Minibinder edits against a metal sensitive transcriptional repressor

An isoleucine near the end of a helix was the most distinctive residue of the site on this metal sensitive transcriptional repressor. In the starting model, alanines and a leucine from the binder's third helix clustered around it. That helix continued along the target's C-terminal helix, while the binder's fourth helix lay along the neighbouring one.

Target sequence: MENATECTKECCTCRKKHRDTAEFTDLIHRLSRIEGQIRGIRGMVENDSYCVDILTQVSAAQSALNAFSRELLGNHIKTCVADDIRSGKTETVDELVKTLQKLMK

Starting binder: SPDDRRLRRAIRRFRRARRRGDSLRTIIRRANEIYRALRRRGDQASLLAARLLGAVIELLERRPNVPFLISTIGDIADVADSL

This is the structural model for those sequences.
């Protein structure tokens, strides 16, 4: 079975999320850039680069992942979470609260 | 309505504090003003937005990943502004 994609229905009721072409393209471009950053770090290790230089690139990759996460979360809040808030459904709010608490330990 | 004006003022003050780079303590205070304004409106959507905002404020008070959580509060404020 193919790995999960985001919801393809109006809102995340099926645990997949509809994204427009611009949002999808932006998220994929961010991930492609991060992949290049990781490959670069690997190359530095393979070439015995100075530790501080490697750590600088690790920090840059961490910042890029954080920016990706902010964009992904912002889009989720503005769509699925907003829809549930407007309709009084608690599910996406409760799920997001739990996820944030887990990730921010 | 007065409750709508209260909420929009709280959001405006939060956005201004964020733009100015005010202290974390001030940012948290402004976010709590939005929280209380949502609670005062009292409708189902406002109370649910307040529940999410309150949880994010609690996380921010522990100070993990501050820029991420301030951005999250900003997104919640944008949703609240559209209610």
């Amino acid at each position: 079975m193919e790995n999960a994609t985001e919801c393809t229905k109006e809102c995340c009721t099926c645990r997949k999320k509809h994204r427009d072409t611009a949002e999808f393209t932006d998220l994929i471009h961010r991930l492609s850039r991060i992949e290049g950053q990781i490959r670069g770090i690997r190359g530095m290790v393979e070439n015995d680069s100075y530790c501080v230089d490697i750590l600088t690139q690790v920090s840059a990759a961490q910042s890029a992942l954080n920016a990706f996460s902010r964009e992904l979360l912002g889009n989720h809040i503005k769509t699925c979470v907003a829809d549930d808030i407007r309709s009084g459904k608690t599910e996406t709010v409760d799920e997001l609260v739990k996820t944030l608490q887990k990730l921010m330990k | 309505s007065p409750d709508d004006r209260r909420l929009r003022r709280a959001i405006r003050r939060f956005r201004r504090a964020r733009r100015r780079g005010d202290s974390l303590r001030t940012i948290i205070r402004r976010a709590n003003e939005i929280y209380r304004a949502l609670r005062r409106r009292g409708d189902q959507a406002s109370l649910l937005a307040a529940r999410l905002l309150g949880a994010v404020i609690e996380l921010l008070e522990r100070r993990p990943n501050v820029p991420f959580l301030i951005s999250t509060i900003g997104d919640i404020a944008d949703v609240a502004d559209s209610l």

All structures and binding outcomes here were computed from models of the complex, and none was measured. Each mutant was made from, and compared with, the best design so far, called the reference. Edited residues always belong to the binder.

The first mutant combined L59P and L83F. L59, in helix 3, had packed on target L100 and Q101, while the C-terminal L83 only grazed target I85 and R86. Incorporating the pair was predicted to reduce affinity. No reliable pose emerged. Proline removes a backbone hydrogen bond and probably disturbed the helix, though F83 may have contributed.

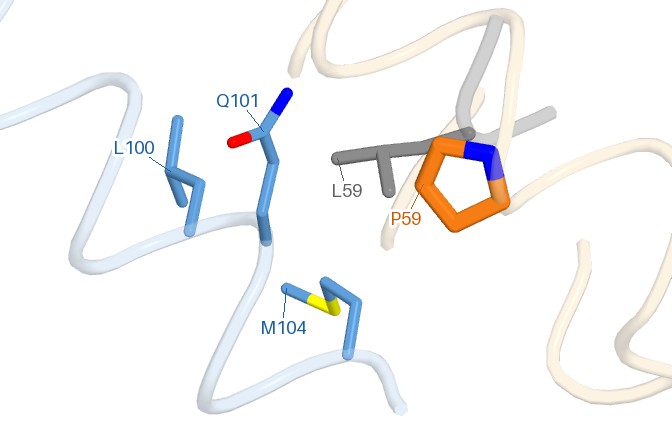
L59P near target L100, Q101 and M104, with the old side chain gray, the new one orange and target residues blue. Throughout, dashed lines are the polar contacts of just the one model drawn; the discussion ignores those that don't recur across predictions.

Next came A45I and F68V. A45, in helix 3, had rested on target I85, and F68, in helix 4, on target S69, R70, L73 and M104. The takeaway was that predicted binding deteriorated. The model could not place the binder with confidence. Isoleucine may have crowded I85, or valine may have been too short to replace the ring.

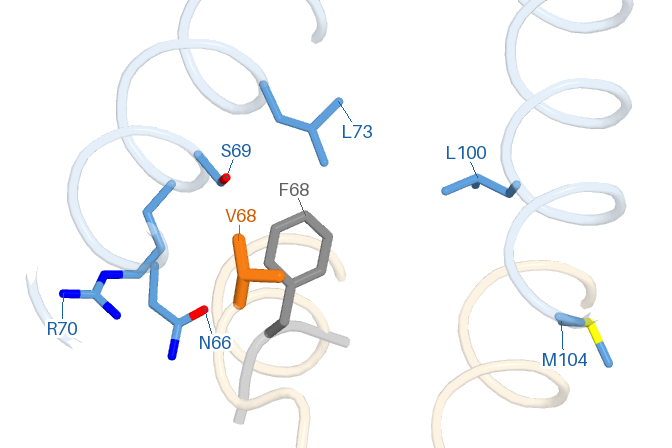
F68V near target S69, R70, L73 and M104.

N65Y and F68L changed that same phenylalanine and a loop asparagine that had hydrogen-bonded to target N66. The result: a worse predicted binder. The pose was again uncertain. Losing the hydrogen bond and the ring together may have loosened this end of the interface.

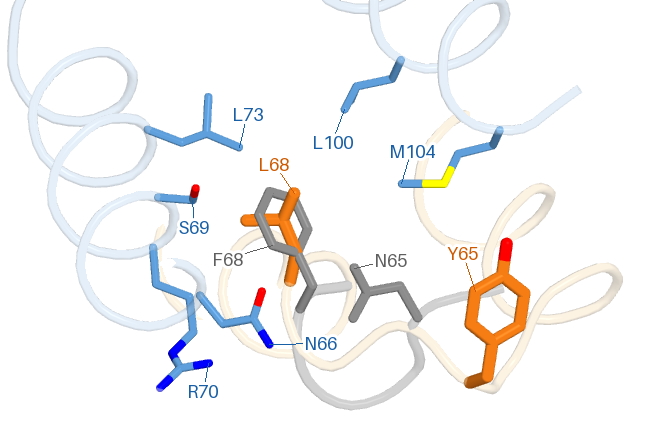
F68L and N65Y near target N66, R70 and L73.

A49V enlarged a helix 3 alanine that had packed on target I85. Incorporating it left predicted affinity about the same. V49 kept that contact, but binder A45 lost its own, suggesting that the extra bulk merely redistributed the packing.

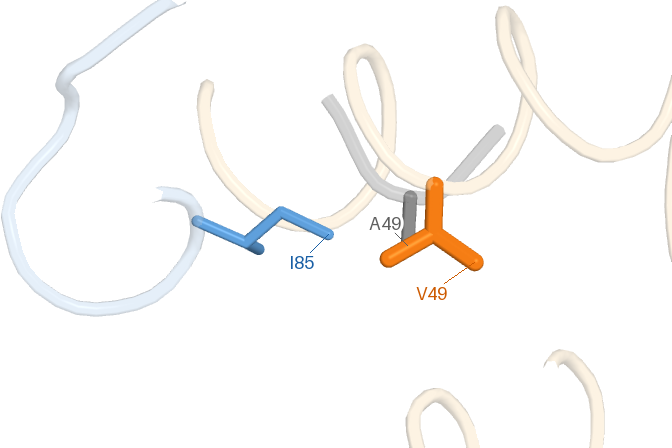
A49V beside target I85.

A49G removed that side chain instead, alongside T72S in helix 4, where the threonine had brushed target L73 and I77. On balance, predicted binding held steady. G49 made no lasting contact and S72 stayed marginal, but binder E58 and L59 picked up target M104 and L103, respectively, perhaps offsetting the loss.

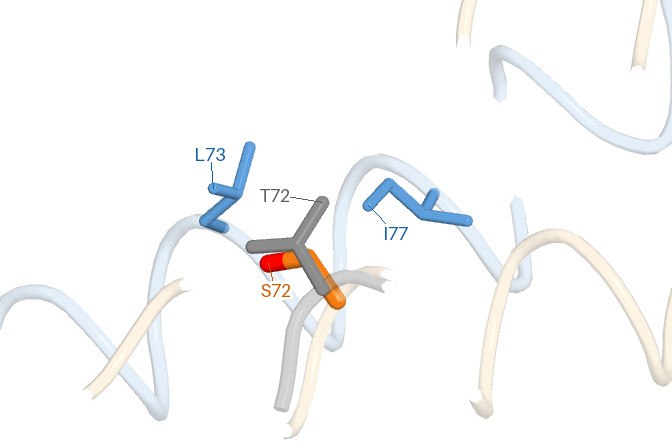
T72S near target L73 and I77.

V66Q replaced a loop valine that had no consistent contact with the target. The verdict: a better predicted binder, which became the reference. Q66 made no consistent contact either, so contacts did not explain the gain.

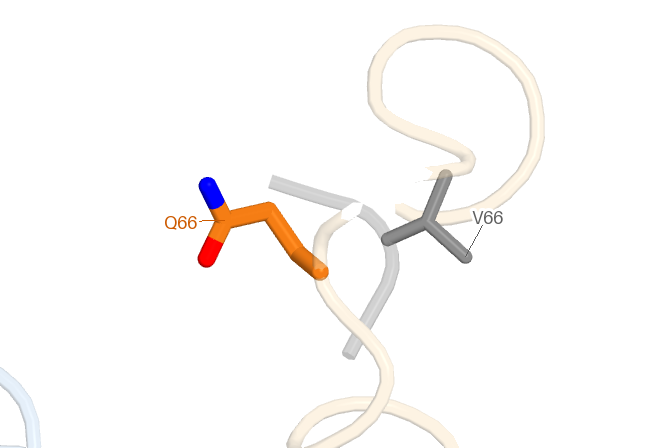
V66Q, with no target residue close enough to draw.

D75E was paired with L83S. In the reference, D75 of helix 4 packed on target I77 and formed a salt bridge with K78, and L83 packed on target I85. Incorporating both lowered predicted affinity. E75 kept the bridge and added packing on K78, but S83 only skimmed target R86, and binder A49 also left I85. Reduced nonpolar cover on I85 was the likelier cause.

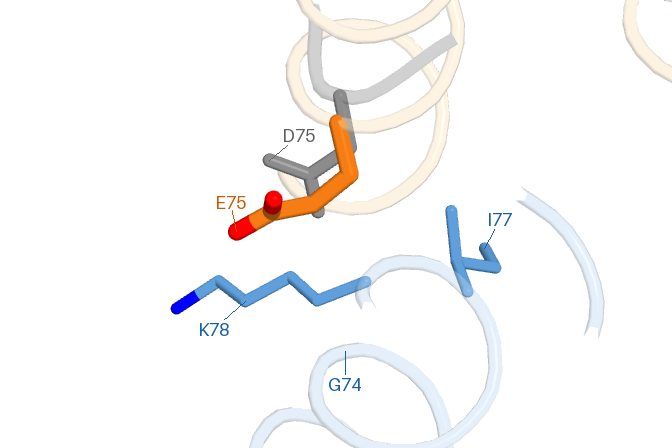
D75E near target G74, I77 and K78.

L48Y and R62M both fell in helix 3. L48 had nestled among target I85, G88, T90 and V93, whereas R62 had no steady partner. The upshot was weaker predicted binding. Y48 retained only T90, and M62 found no partner. The long, flat ring probably fitted this hollow less well than a branched leucine.

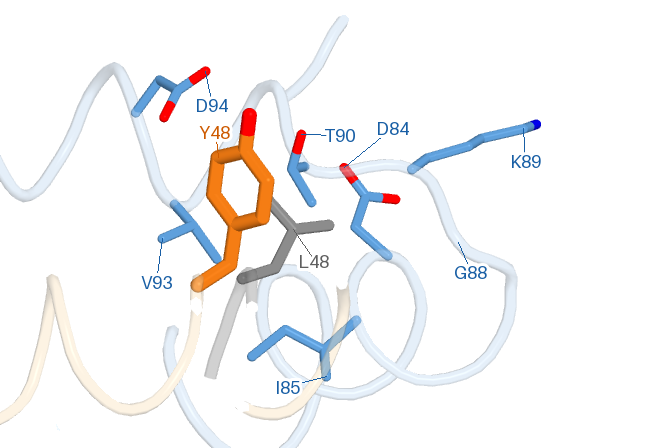
L48Y among target I85, G88, T90 and V93.

Q44T changed a helix 3 residue lying on target G88, and R63I a loop residue that just reached target K105. The outcome: essentially no change in predicted binding. T44 stayed on G88 and I63 packed on target M104, but binder L48 lost target V93. The gain and loss may have cancelled.

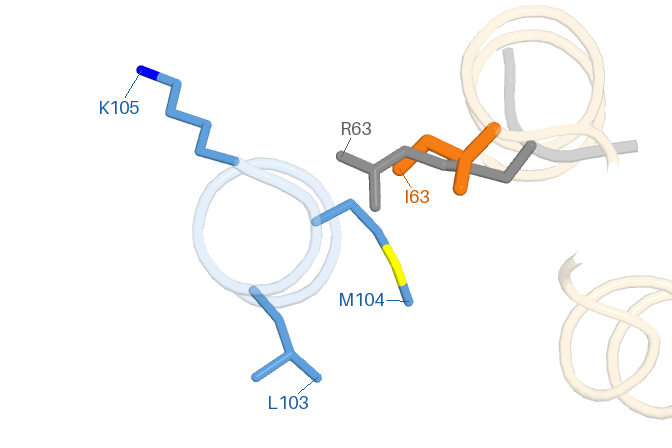
R63I near target L103, M104 and K105.

R63W revisited that arginine, together with V79N in helix 4, where the valine had packed on target A82. Incorporating these edits sharply reduced predicted affinity. No dependable pose remained. Asparagine is polar and a poor helix former, so it may have spoiled a nonpolar contact, but the bulky tryptophan could not be ruled out.

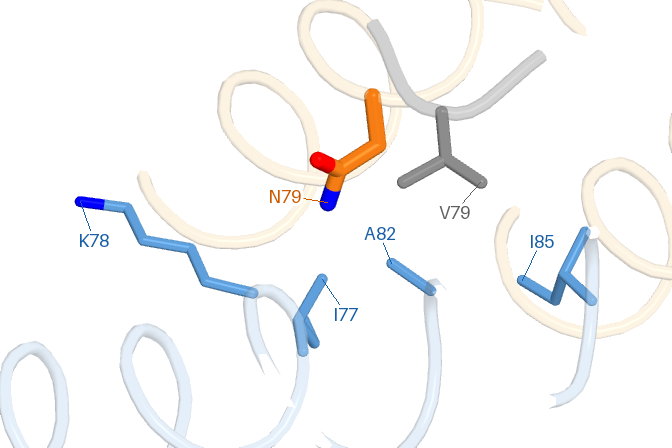
V79N near target I77, A82 and I85.

A45W and R51N altered the alanine on target I85 and the helix 3 arginine that formed a salt bridge with target D94. Here predicted binding deteriorated badly. The binder had no convincing placement. Tryptophan probably lacked room and asparagine could not replace the charge, and either might have been enough.

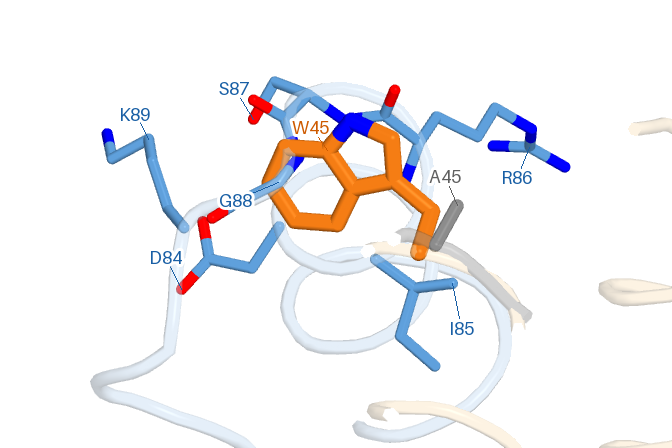
A45W near target I85, R86 and G88, with the mutant laid onto the earlier design's pose.

S1G and Q66P changed the N-terminus and the loop glutamine, neither in steady contact with the target. Together: a worse predicted binder. Both positions stayed out of contact, and binder N65 even regained its hydrogen bond to target N66. The contacts offered no explanation, though proline may have constrained the loop unfavourably.

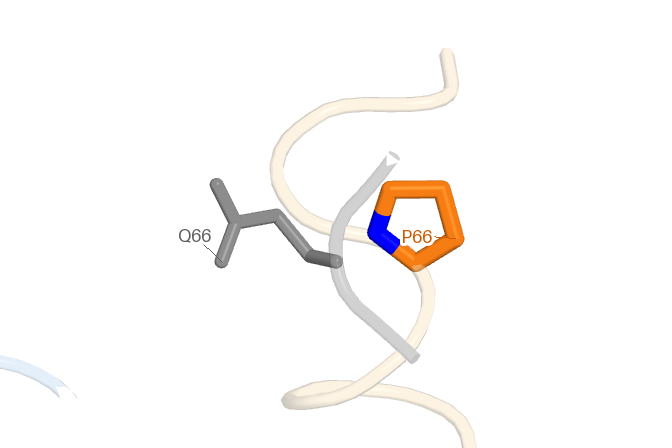
Q66P, with no target residue within drawing range.

R62I was combined with F68L. R62 still lacked a partner, and F68 now rested on target R70 and L73. Incorporating the two boosted predicted affinity, and this mutant became the reference. I62 stayed clear of the target, L68 kept the ring's partners, and binder T72 gained packing on target I77. Leucine may have let helix 4 settle closer, although neither edit was tested alone. Its earlier poor showing had come with N65Y and without Q66, so context apparently mattered.

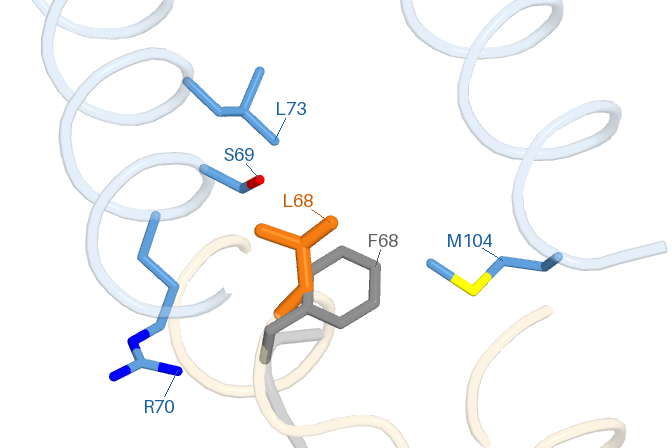
F68L near target S69, R70, L73 and M104, with the old binder laid onto the new pose.

R63Y came with T72A. R63 by now packed on target M104 and hydrogen-bonded to the backbone of M104 and K105, while T72 lay on target I77. The takeaway was that predicted binding improved, and both edits were carried forward. Y63 gave up the hydrogen bonds but packed on both residues, A72 barely reached target L73 and I77, and binder L69 gained target L100. The ring plausibly covered the methionine and the lysine's aliphatic stem, while helix-favouring alanine may have eased the fit.

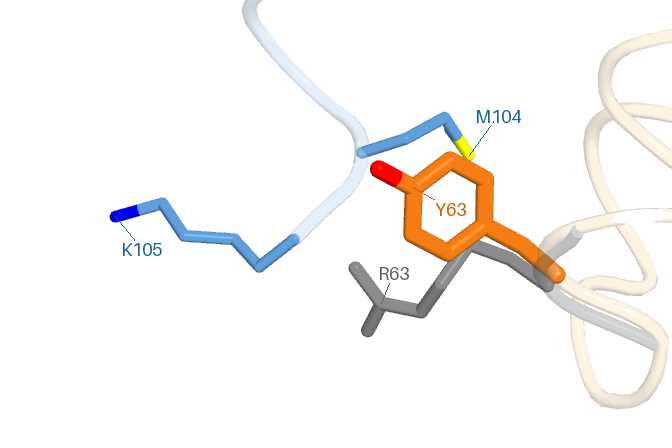
R63Y beside target M104 and K105.

A45L and P67T changed the alanine on target I85 and a helix 4 proline that grazed target R70. The result: a far worse predicted binder. T67 still grazed R70, but L45 packed on target R86 instead of I85. Binder Q44, A49 and L69 lost target G88, I85 and L100, respectively, as though leucine had wedged the surfaces apart.

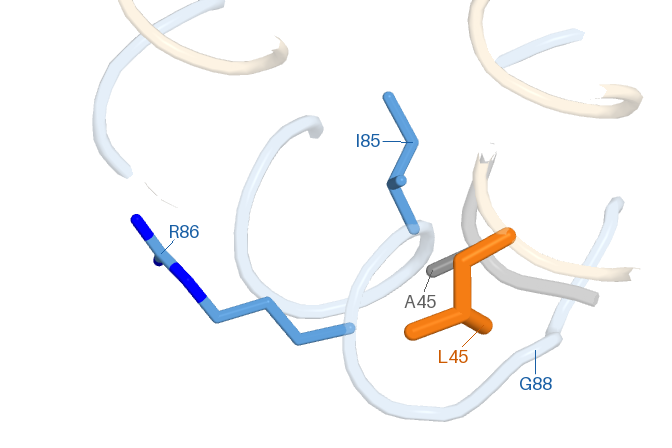
A45L near target I85, R86 and G88.

A45L was also paired with A49V, enlarging both alanines on target I85. Incorporating them greatly reduced predicted affinity. V49 held I85, but L45 again turned to R86, and binder Q44, L48 and V79 lost target G88, V93 and I77, respectively. Since A49V alone had been neutral in the starting design, crowding at position 45 was the likeliest explanation.

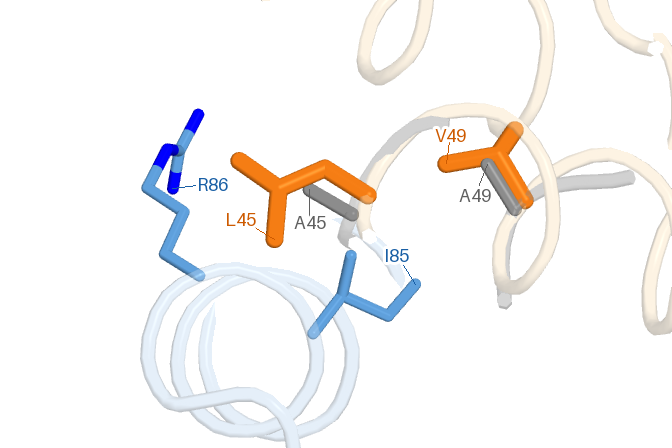
A45L and A49V near target I85 and R86.

The best design overall carried R62I, R63Y, V66Q, F68L and T72A. It was predicted to bind far better than the start, with a confidently modelled interface in which Q66 also packed on target M104.

Final binder: SPDDRRLRRAIRRFRRARRRGDSLRTIIRRANEIYRALRRRGDQASLLAARLLGAVIELLEIYPNQPLLISAIGDIADVADSL

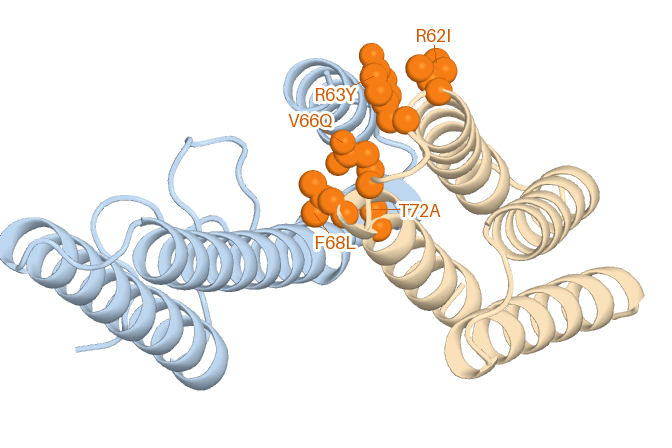
The final complex, with the target pale blue, the binder pale orange and side chains that differ from the start as orange spheres.

The predictions favoured a close, mostly nonpolar fit around target I85: alanine at binder position 45, a small residue at 49, and leucines at 48 and 83. Binder L52, A55 and L59 continued that surface over target V93, L96, V97 and L100. At the far end, the models preferred tyrosine at 63 against target M104 and K105, glutamine at 66, and leucine at 68 against target R70 and L73, with small A72 nearby and V79 on target I77 and A82. Polar support came from binder R51 pairing with target D94 and binder S82 hydrogen-bonding to target R86.

The clearest thing to avoid was bulk at binder position 45, as every mutant enlarging it was predicted to bind worse. The predictions also leaned against tyrosine at 48, proline at 59 or 66, polar residues at 79 or 83, and removing the charge at 51. All of these edits were made in pairs, so the blame on any single one remained an inference.